The antibody Fv in these designs covers a mostly helical surface of a DUF1843 domain-containing protein from a Verrucomicrobiales bacterium. That surface mixes methionines and leucines with charged and polar side chains, and includes a few loop residues. Every structure and binding outcome described here is computed, not measured.

Target sequence: MTDSEQAALTGALQQLGVPANKAHDMAAQLDKRAHQLAEQDGRTHQDALLHLLQLMKTAHDERQQS

Starting design: VH: QVQLVQSGAEVKKPGSSVKVSCKASGYTLNFYTIEWVRQAPGQGLEWMGIIRPVWGTGDYNQRFKGRVTITADESTSTAYMELSSLRSEDTAVYYCARSYELDTYAQDLWGQGTLVTVSS VL: DIVMTQTPLSLSVTPGQPASISCRSSQSLVSSYGINRLHWYLQKPGQSPQLLIYEASNRASGVPDRFSGSGSGTDFTLKISRVEAEDVGVYYCMQNLRGLSTFGQGTKLEIK

Folding the sequences together gives this model.
Amino acid sequence: MTDSEQAALTGALQQLGVPANKAHDMAAQLDKRAHQLAEQDGRTHQDALLHLLQLMKTAHDERQQS
Amino acid sequence: QVQLVQSGAEVKKPGSSVKVSCKASGYTLNFYTIEWVRQAPGQGLEWMGIIRPVWGTGDYNQRFKGRVTITADESTSTAYMELSSLRSEDTAVYYCARSYELDTYAQDLWGQGTLVTVSS
Amino acid sequence: DIVMTQTPLSLSVTPGQPASISCRSSQSLVSSYGINRLHWYLQKPGQSPQLLIYEASNRASGVPDRFSGSGSGTDFTLKISRVEAEDVGVYYCMQNLRGLSTFGQGTKLEIK
């Protein structure tokens, strides 16, 4: 992942509500997990990444619906 | 290698507090939560609450009505559960467990349990 | 609060025979993205609980294929195709929809 791609992902995580002091490390771990899924499922890295972002958004939104 | 190790058994008097520790090793807490579950002798599992370092949030089972406090120290990879105003019915084994925010949210790793006995 | 009801509460099985445990929730456990937030745990005698099945039907790592989960919404089933002596313990269903967890009462499985 390029530095600009990681910065964009970090910004997206902050917009989802991830604290700024955690978002950079979480972008790196999210990228790592996306590579694992892409290899396992035969999908592109970008598709895996979007899937993981959707999972995070889903879980966060569920917690807000009390 | 990956494990949650809890502090040892405790005997407490009614009205006191207990603080149980849960140290994570072999992984980083970032996307993992820590949850606390207890089990009274001969009884089922009862969820107590959760801390989510990813979001800086937590939630508690309302049954405990502010008697429980769950915290985490990321620098030591250790979570804590403190239960105050102890009663005899709080005698139980207390478990910590983790779940992963980016996948199942099911508790895939459990600590060994900590027996807390409340008796006069 | 989401109430989880297990049946039966106790089960005595001859080794090699199948077993089936039902779990019913008071509300649908399907998330807005189609994921069943229902999981199964086994607590063997003297041990911590261990994850068997996550999201209704997926076996956790290292879980034998004789364990299977099914169901959606409010009705879920755990099946053991051939019970072995090591399967003795208490089985719990658990929901964590919206990040708040509730366990069923447990089902004790014993060998005849």

Numbering is sequential along each chain, and antibody residues are marked heavy or light. Each design is made from the best design so far, initially the starting one, and compared with it.

## Design 1: light Y33S

Light Tyr33, in CDR-L1, hydrogen-bonds to target Gln54 and rests against Gln54 and Thr58. The Y33S variant is predicted to bind less tightly than the starting design. Its position on the target is uncertain, but serine is probably too short to cover the helix as the ring does.

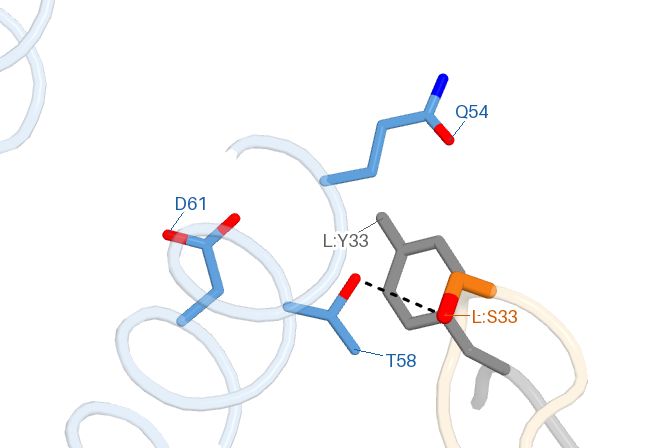
Light Y33S, with the old side chain gray, the new one orange, and target Gln54, Thr58 and Asp61 blue. Only one of the repeated predictions is pictured each time, with dashes for its possible hydrogen bonds; the description keeps to bonds found in a majority of the models.

## Design 2: heavy F31W

Heavy Phe31, in CDR-H1, lies against target Met26 and Gln29. The F31W variant is modelled as a worse binder than the starting design. No reliable arrangement emerges. Since tryptophan is also aromatic, its larger size may be the problem.

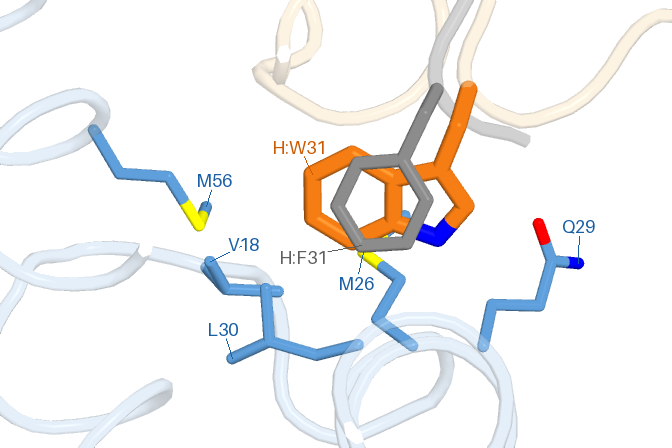
Heavy F31W, laid onto the earlier pose, with target Met26, Gln29 and Leu30.

## Design 3: heavy E101W

Heavy Glu101, in CDR-H3, forms a salt bridge with target Arg63. Versus the starting design, E101W is predicted to bind worse. Its new contacts cannot be assigned. The charge is gone, but the difficulty could instead be fitting a bulky indole here.

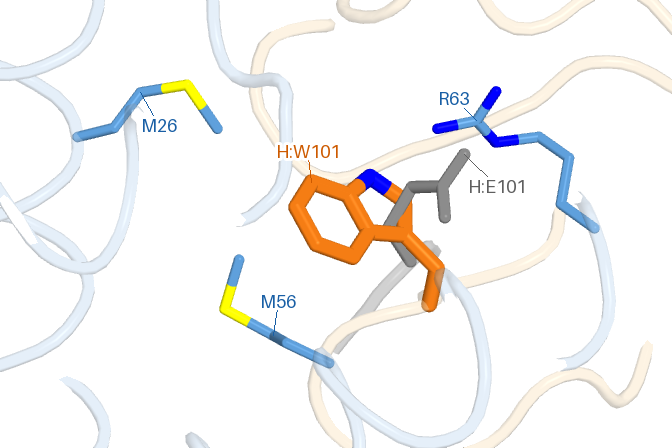
Heavy E101W with target Met26, Met56 and Arg63.

## Design 4: light S32T/Y33K

Light Ser32 only grazes target Thr58 and Glu62, while light Tyr33 engages target Gln54 and Thr58. In silico, the affinity of S32T/Y33K declines relative to the starting design. The complex is poorly defined. Losing the ring would fit the Y33S result, though the effects of these substitutions cannot be separated.

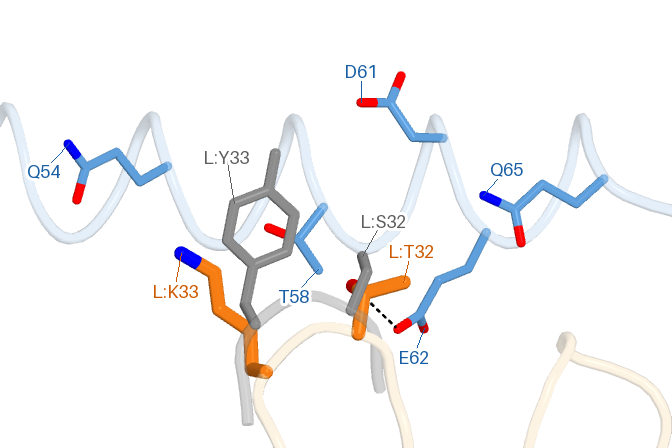
Light S32T/Y33K with target Gln54, Thr58 and Glu62.

## Design 5: light S31N

Light Ser31, in CDR-L1, makes marginal contact with target Thr58 and Glu62. The S31N variant is expected to bind better and becomes the best design so far.

Light Asn31 touches target Glu62 and hydrogen-bonds to it, suggesting that the longer amide reaches a carboxylate that serine hardly does. Elsewhere, heavy Asn30, Phe31 and Leu102 gain contact with target Met26, Leu30 and Arg33, respectively, while heavy Val54 leaves target Met26.

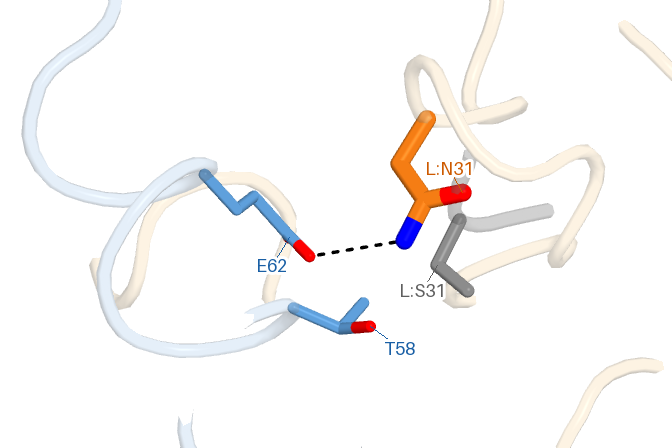
Light S31N with target Thr58 and Glu62.

## Design 6: heavy W55N

Heavy Trp55, in CDR-H2, spans target Leu16, Gly17, Val18, Met56 and His60. The W55N variant is predicted to bind far less tightly than the best design so far. It has no dependable placement, and a small polar amide presumably cannot bridge loop and helix as the indole does.

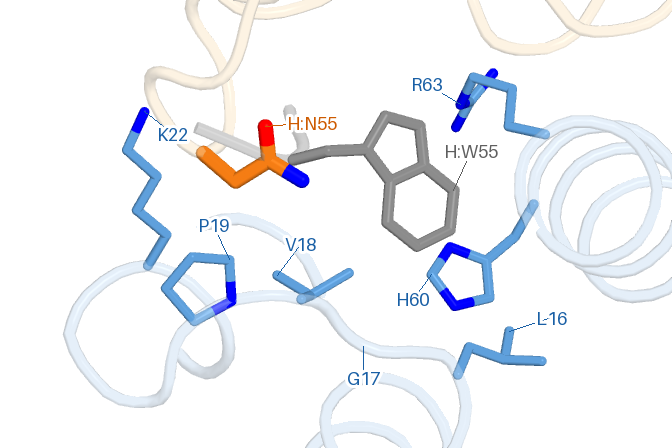
Heavy W55N, laid onto the earlier pose, with target Leu16, Gly17, Val18 and His60.

## Design 7: light R98H

Light Arg98, in CDR-L3, lies along target Glu62 and Gln65 and makes a backbone hydrogen bond with Glu62. The R98H variant is modelled as a much worse binder. Its contacts are unresolved, but histidine, shorter and mostly neutral, is plausibly a poorer neighbor for the glutamate.

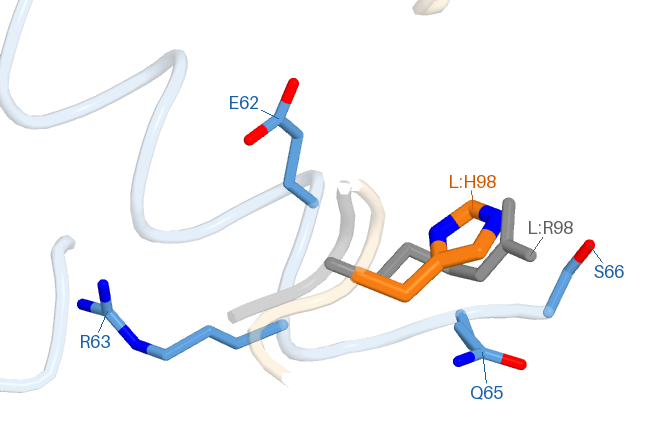
Light R98H with target Glu62, Arg63, Gln65 and Ser66.

## Design 8: heavy W55G

This substitution removes the heavy Trp55 side chain from between target Val18, Met56 and His60. Versus the best design so far, W55G is computed to bind far worse. The geometry is uncertain, but together with W55N the result points to a need for the broad ring surface.

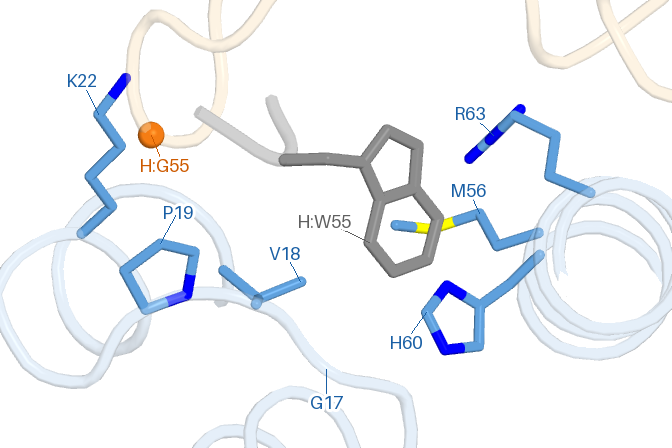
Heavy W55G, laid onto the earlier pose, with target Val18, Met56 and His60.

## Design 9: light Y33D

In the best design so far, light Tyr33 leans on target Thr58. In silico, the affinity of Y33D falls sharply, and no trustworthy complex emerges. Serine, lysine and aspartate all lack the ring, which is their likeliest shared weakness. Aspartate may also be repelled by nearby target Asp61.

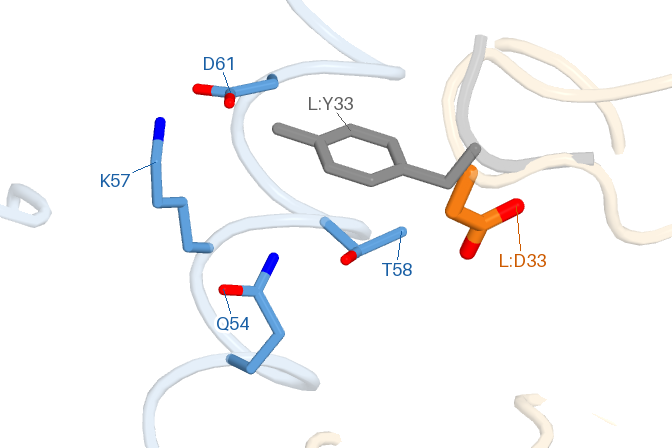
Light Y33D, laid onto the earlier pose, with target Lys57, Thr58 and Asp61.

## Design 10: heavy F31Q/light R37A

Heavy Phe31 now touches target Met26, Gln29 and Leu30, and light Arg37, in CDR-L1, forms a salt bridge with target Glu62. The F31Q/R37A variant is expected to bind far worse. It cannot be placed reliably. A hydrophobic ring and a positive charge disappear together, so either loss, or both, could be responsible.

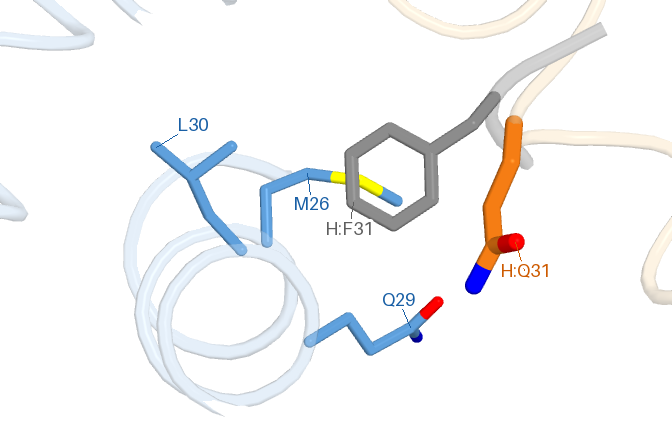
Heavy F31Q, laid onto the earlier pose, with target Met26, Gln29 and Leu30.

## Design 11: heavy D103I

Heavy Asp103, in CDR-H3, forms a salt bridge with target Arg33. The D103I variant is predicted to bind less tightly than the best design so far.

Heavy Ile103 sits against target Arg33 and Leu52, and heavy-chain contacts around target Met26 rearrange. The new hydrophobic contact apparently does not make up for depriving the arginine of its acidic partner.

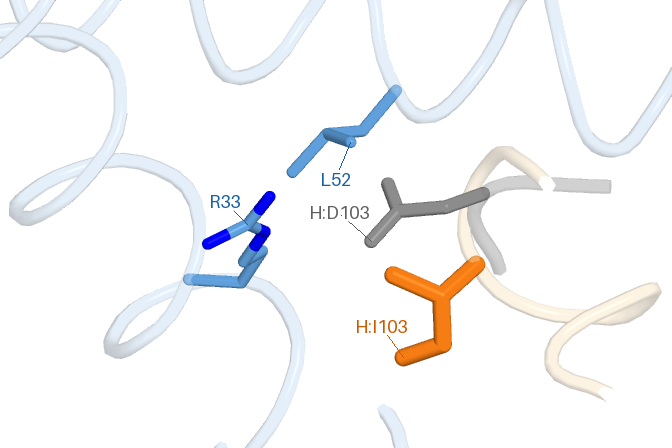
Heavy D103I, with the old binder laid onto the new pose, beside target Arg33 and Leu52.

## Design 12: heavy P53W

Heavy Pro53, in CDR-H2, hydrogen-bonds through its backbone to target Lys22. The P53W variant is modelled as a far worse binder. Its interface is unclear, but exchanging a rigid proline for a large ring may distort the loop that presents heavy Trp55.

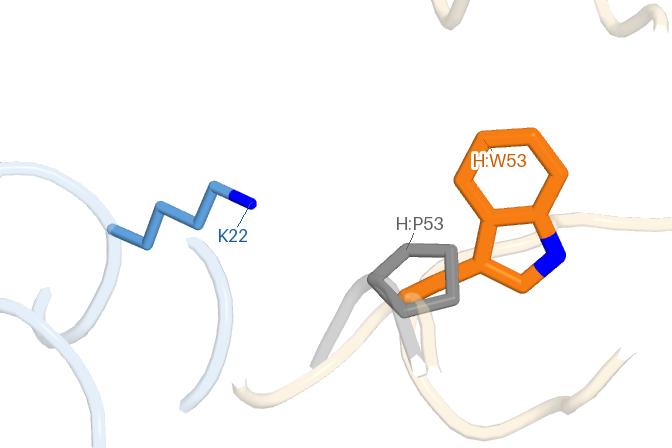
Heavy P53W with target Lys22.

## Design 13: light R37H

Light Arg37 pairs its charge with target Glu62. Versus the best design so far, R37H is predicted to bind far worse. No firm placement is found. Histidine probably lacks both the reach and the charge to maintain the salt bridge.

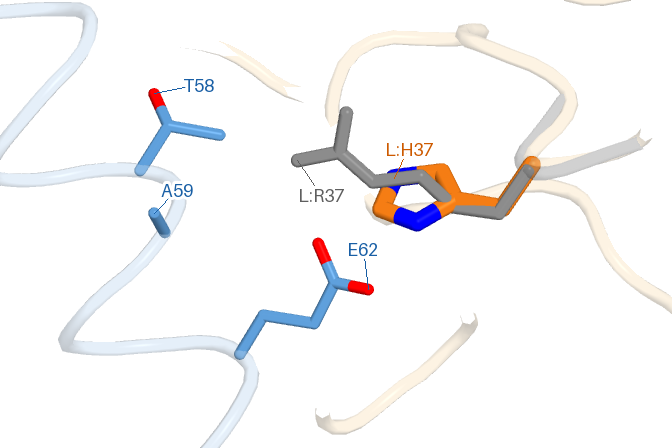
Light R37H, laid onto the earlier pose, with target Thr58, Ala59 and Glu62.

## Design 14: heavy D103V/light R98E

Heavy Asp103 pairs with target Arg33, and light Arg98 contacts target Glu62 and Gln65. In silico, the affinity of D103V/R98E drops steeply, and its contacts remain undetermined. Removing the acid beside target Arg33 and adding one beside target Glu62 could each hurt, but this design isolates neither.

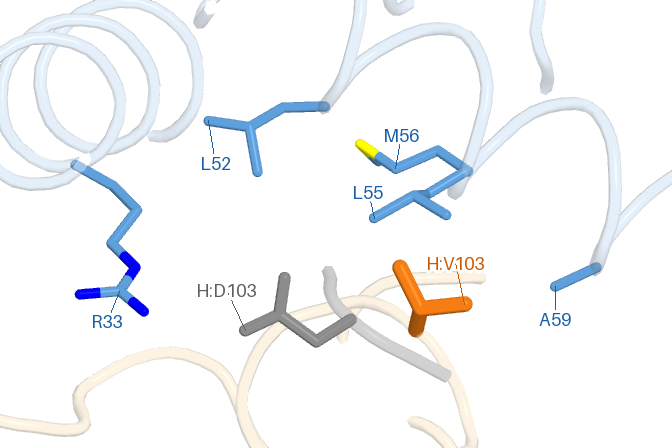
Heavy D103V, laid onto the earlier pose, with target Arg33, Leu52 and Leu55.

## Design 15: heavy Y100D

Heavy Tyr100, in CDR-H3, just brushes target Arg33. The Y100D variant is expected to bind far better, and the substitution is carried forward with light S31N.

Heavy Asp100 forms a salt bridge with target Arg33, while heavy Asp103 loses its own. Heavy Val54 regains target Met26, and heavy Glu101 reaches target Ala59. Since the arginine simply changes partners, the contacts do not fully explain so large a gain. Heavy position 100 may offer the acid a better geometry.

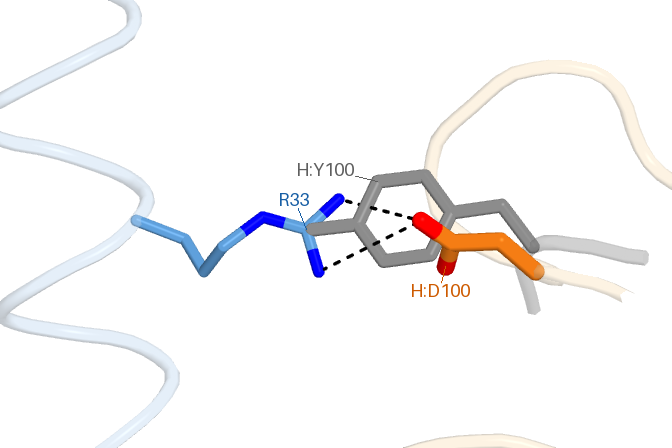
Heavy Y100D with target Arg33.

## Design 16: heavy G56D/E101I

Heavy Gly56, in CDR-H2, scarcely meets target Pro19, while heavy Glu101 touches target Ala59 and pairs with target Arg63. The G56D/E101I variant is predicted to bind more tightly than the best design so far, and both substitutions are kept.

Heavy Asp56 lies against target Pro19 and Lys22, forming a salt bridge with the lysine. Heavy Ile101 gives up the glutamate's contacts and meets target Met56. Heavy Trp55 gains target Ala59 and trades packing against target Leu16 for a hydrogen bond to its backbone. Target Glu62 loses its contact with light Leu97 and its backbone hydrogen bond with light Arg98. The new ion pair, the new hydrophobic contact or both may account for the improvement.

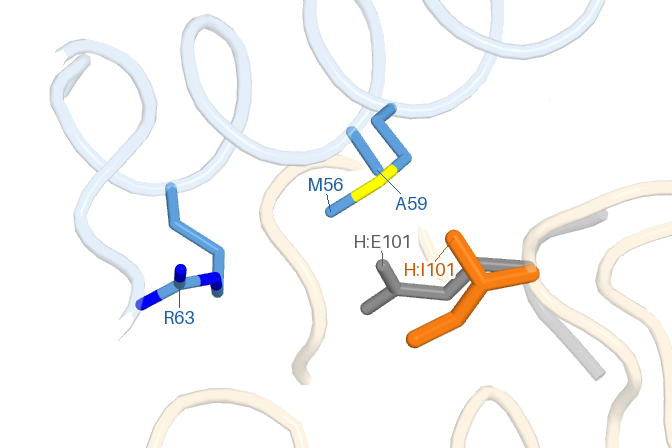
Heavy E101I with target Met56, Ala59 and Arg63.

## Design 17: heavy N30H

Heavy Asn30, in CDR-H1, rests against target Met26. The N30H variant is modelled as about as good a binder as the best design so far, and is not kept. Heavy His30 retains that contact and hydrogen-bonds to target Gln29, but light Ser32 loses a hydrogen bond to target Gln65. These changes may cancel.

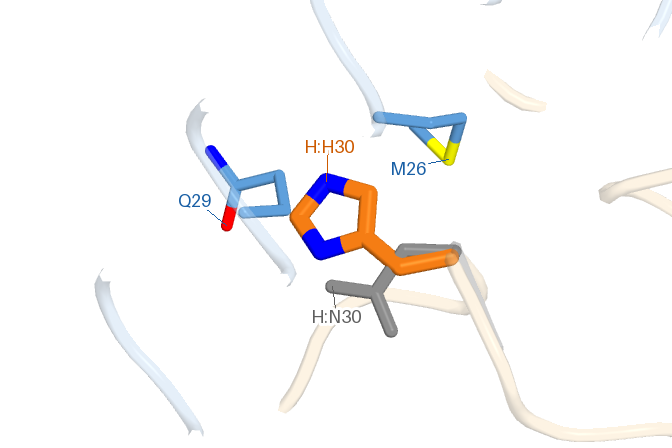
Heavy N30H with target Met26 and Gln29.

## Design 18: heavy Y105F

Heavy Tyr105, in CDR-H3, touches target Ala59. Versus the best design so far, Y105F is predicted to bind about equally well, so tyrosine stays. Phenylalanine makes the same contact, suggesting that the hydroxyl contributes little.

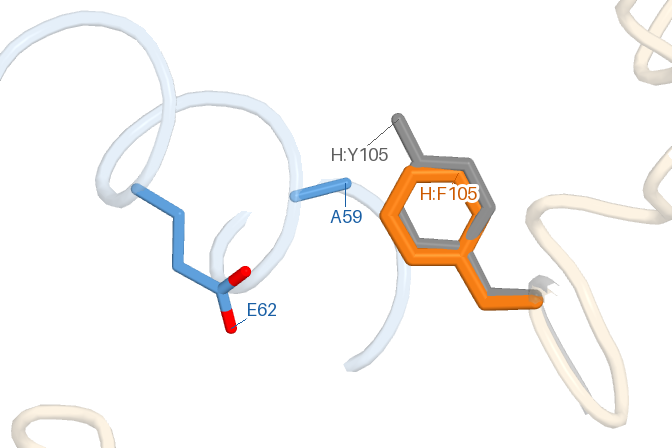
Heavy Y105F with target Ala59 and Glu62.

## What the predictions favor

The best design overall is design 16, which carries light S31N and heavy G56D/Y100D/E101I and is predicted to bind far better than the starting design.

Its sequence: VH: QVQLVQSGAEVKKPGSSVKVSCKASGYTLNFYTIEWVRQAPGQGLEWMGIIRPVWDTGDYNQRFKGRVTITADESTSTAYMELSSLRSEDTAVYYCARSDILDTYAQDLWGQGTLVTVSS VL: DIVMTQTPLSLSVTPGQPASISCRSSQSLVNSYGINRLHWYLQKPGQSPQLLIYEASNRASGVPDRFSGSGSGTDFTLKISRVEAEDVGVYYCMQNLRGLSTFGQGTKLEIK

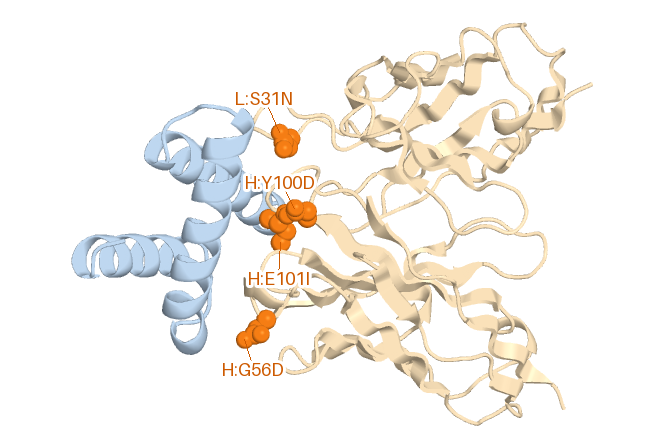
The whole final complex, with the target pale blue, the binder pale orange and the side chains that differ from the start as orange spheres.

The predictions favor an interface carried by aromatic rings: tryptophan at heavy 55 between the target's loop and helix, phenylalanine at heavy 31 against target Met26 and Leu30, and tyrosine at light 33 over target Thr58. Heavy Ile101 and Leu102 add aliphatic contact with target Met56, and proline at heavy 53 probably keeps CDR-H2 in shape.

They also favor complementary charges. Target Arg33 wants an acid, and fares best here with aspartate at heavy 100. Target Glu62 wants arginines at light 37 and 98, with asparagine at light 31 as a hydrogen-bond donor. Target Lys22 pairs with heavy Asp56 and framework Glu74, although the evidence for heavy Asp56 is shared with Ile101.

The changes to avoid are those that remove the rings at heavy 55 or light 33, replace the arginines beside target Glu62, leave target Arg33 without an acid, or put tryptophan at heavy 31, 53 or 101. Heavy 30 and 105 appear more tolerant, accepting histidine and phenylalanine, respectively, with little predicted change.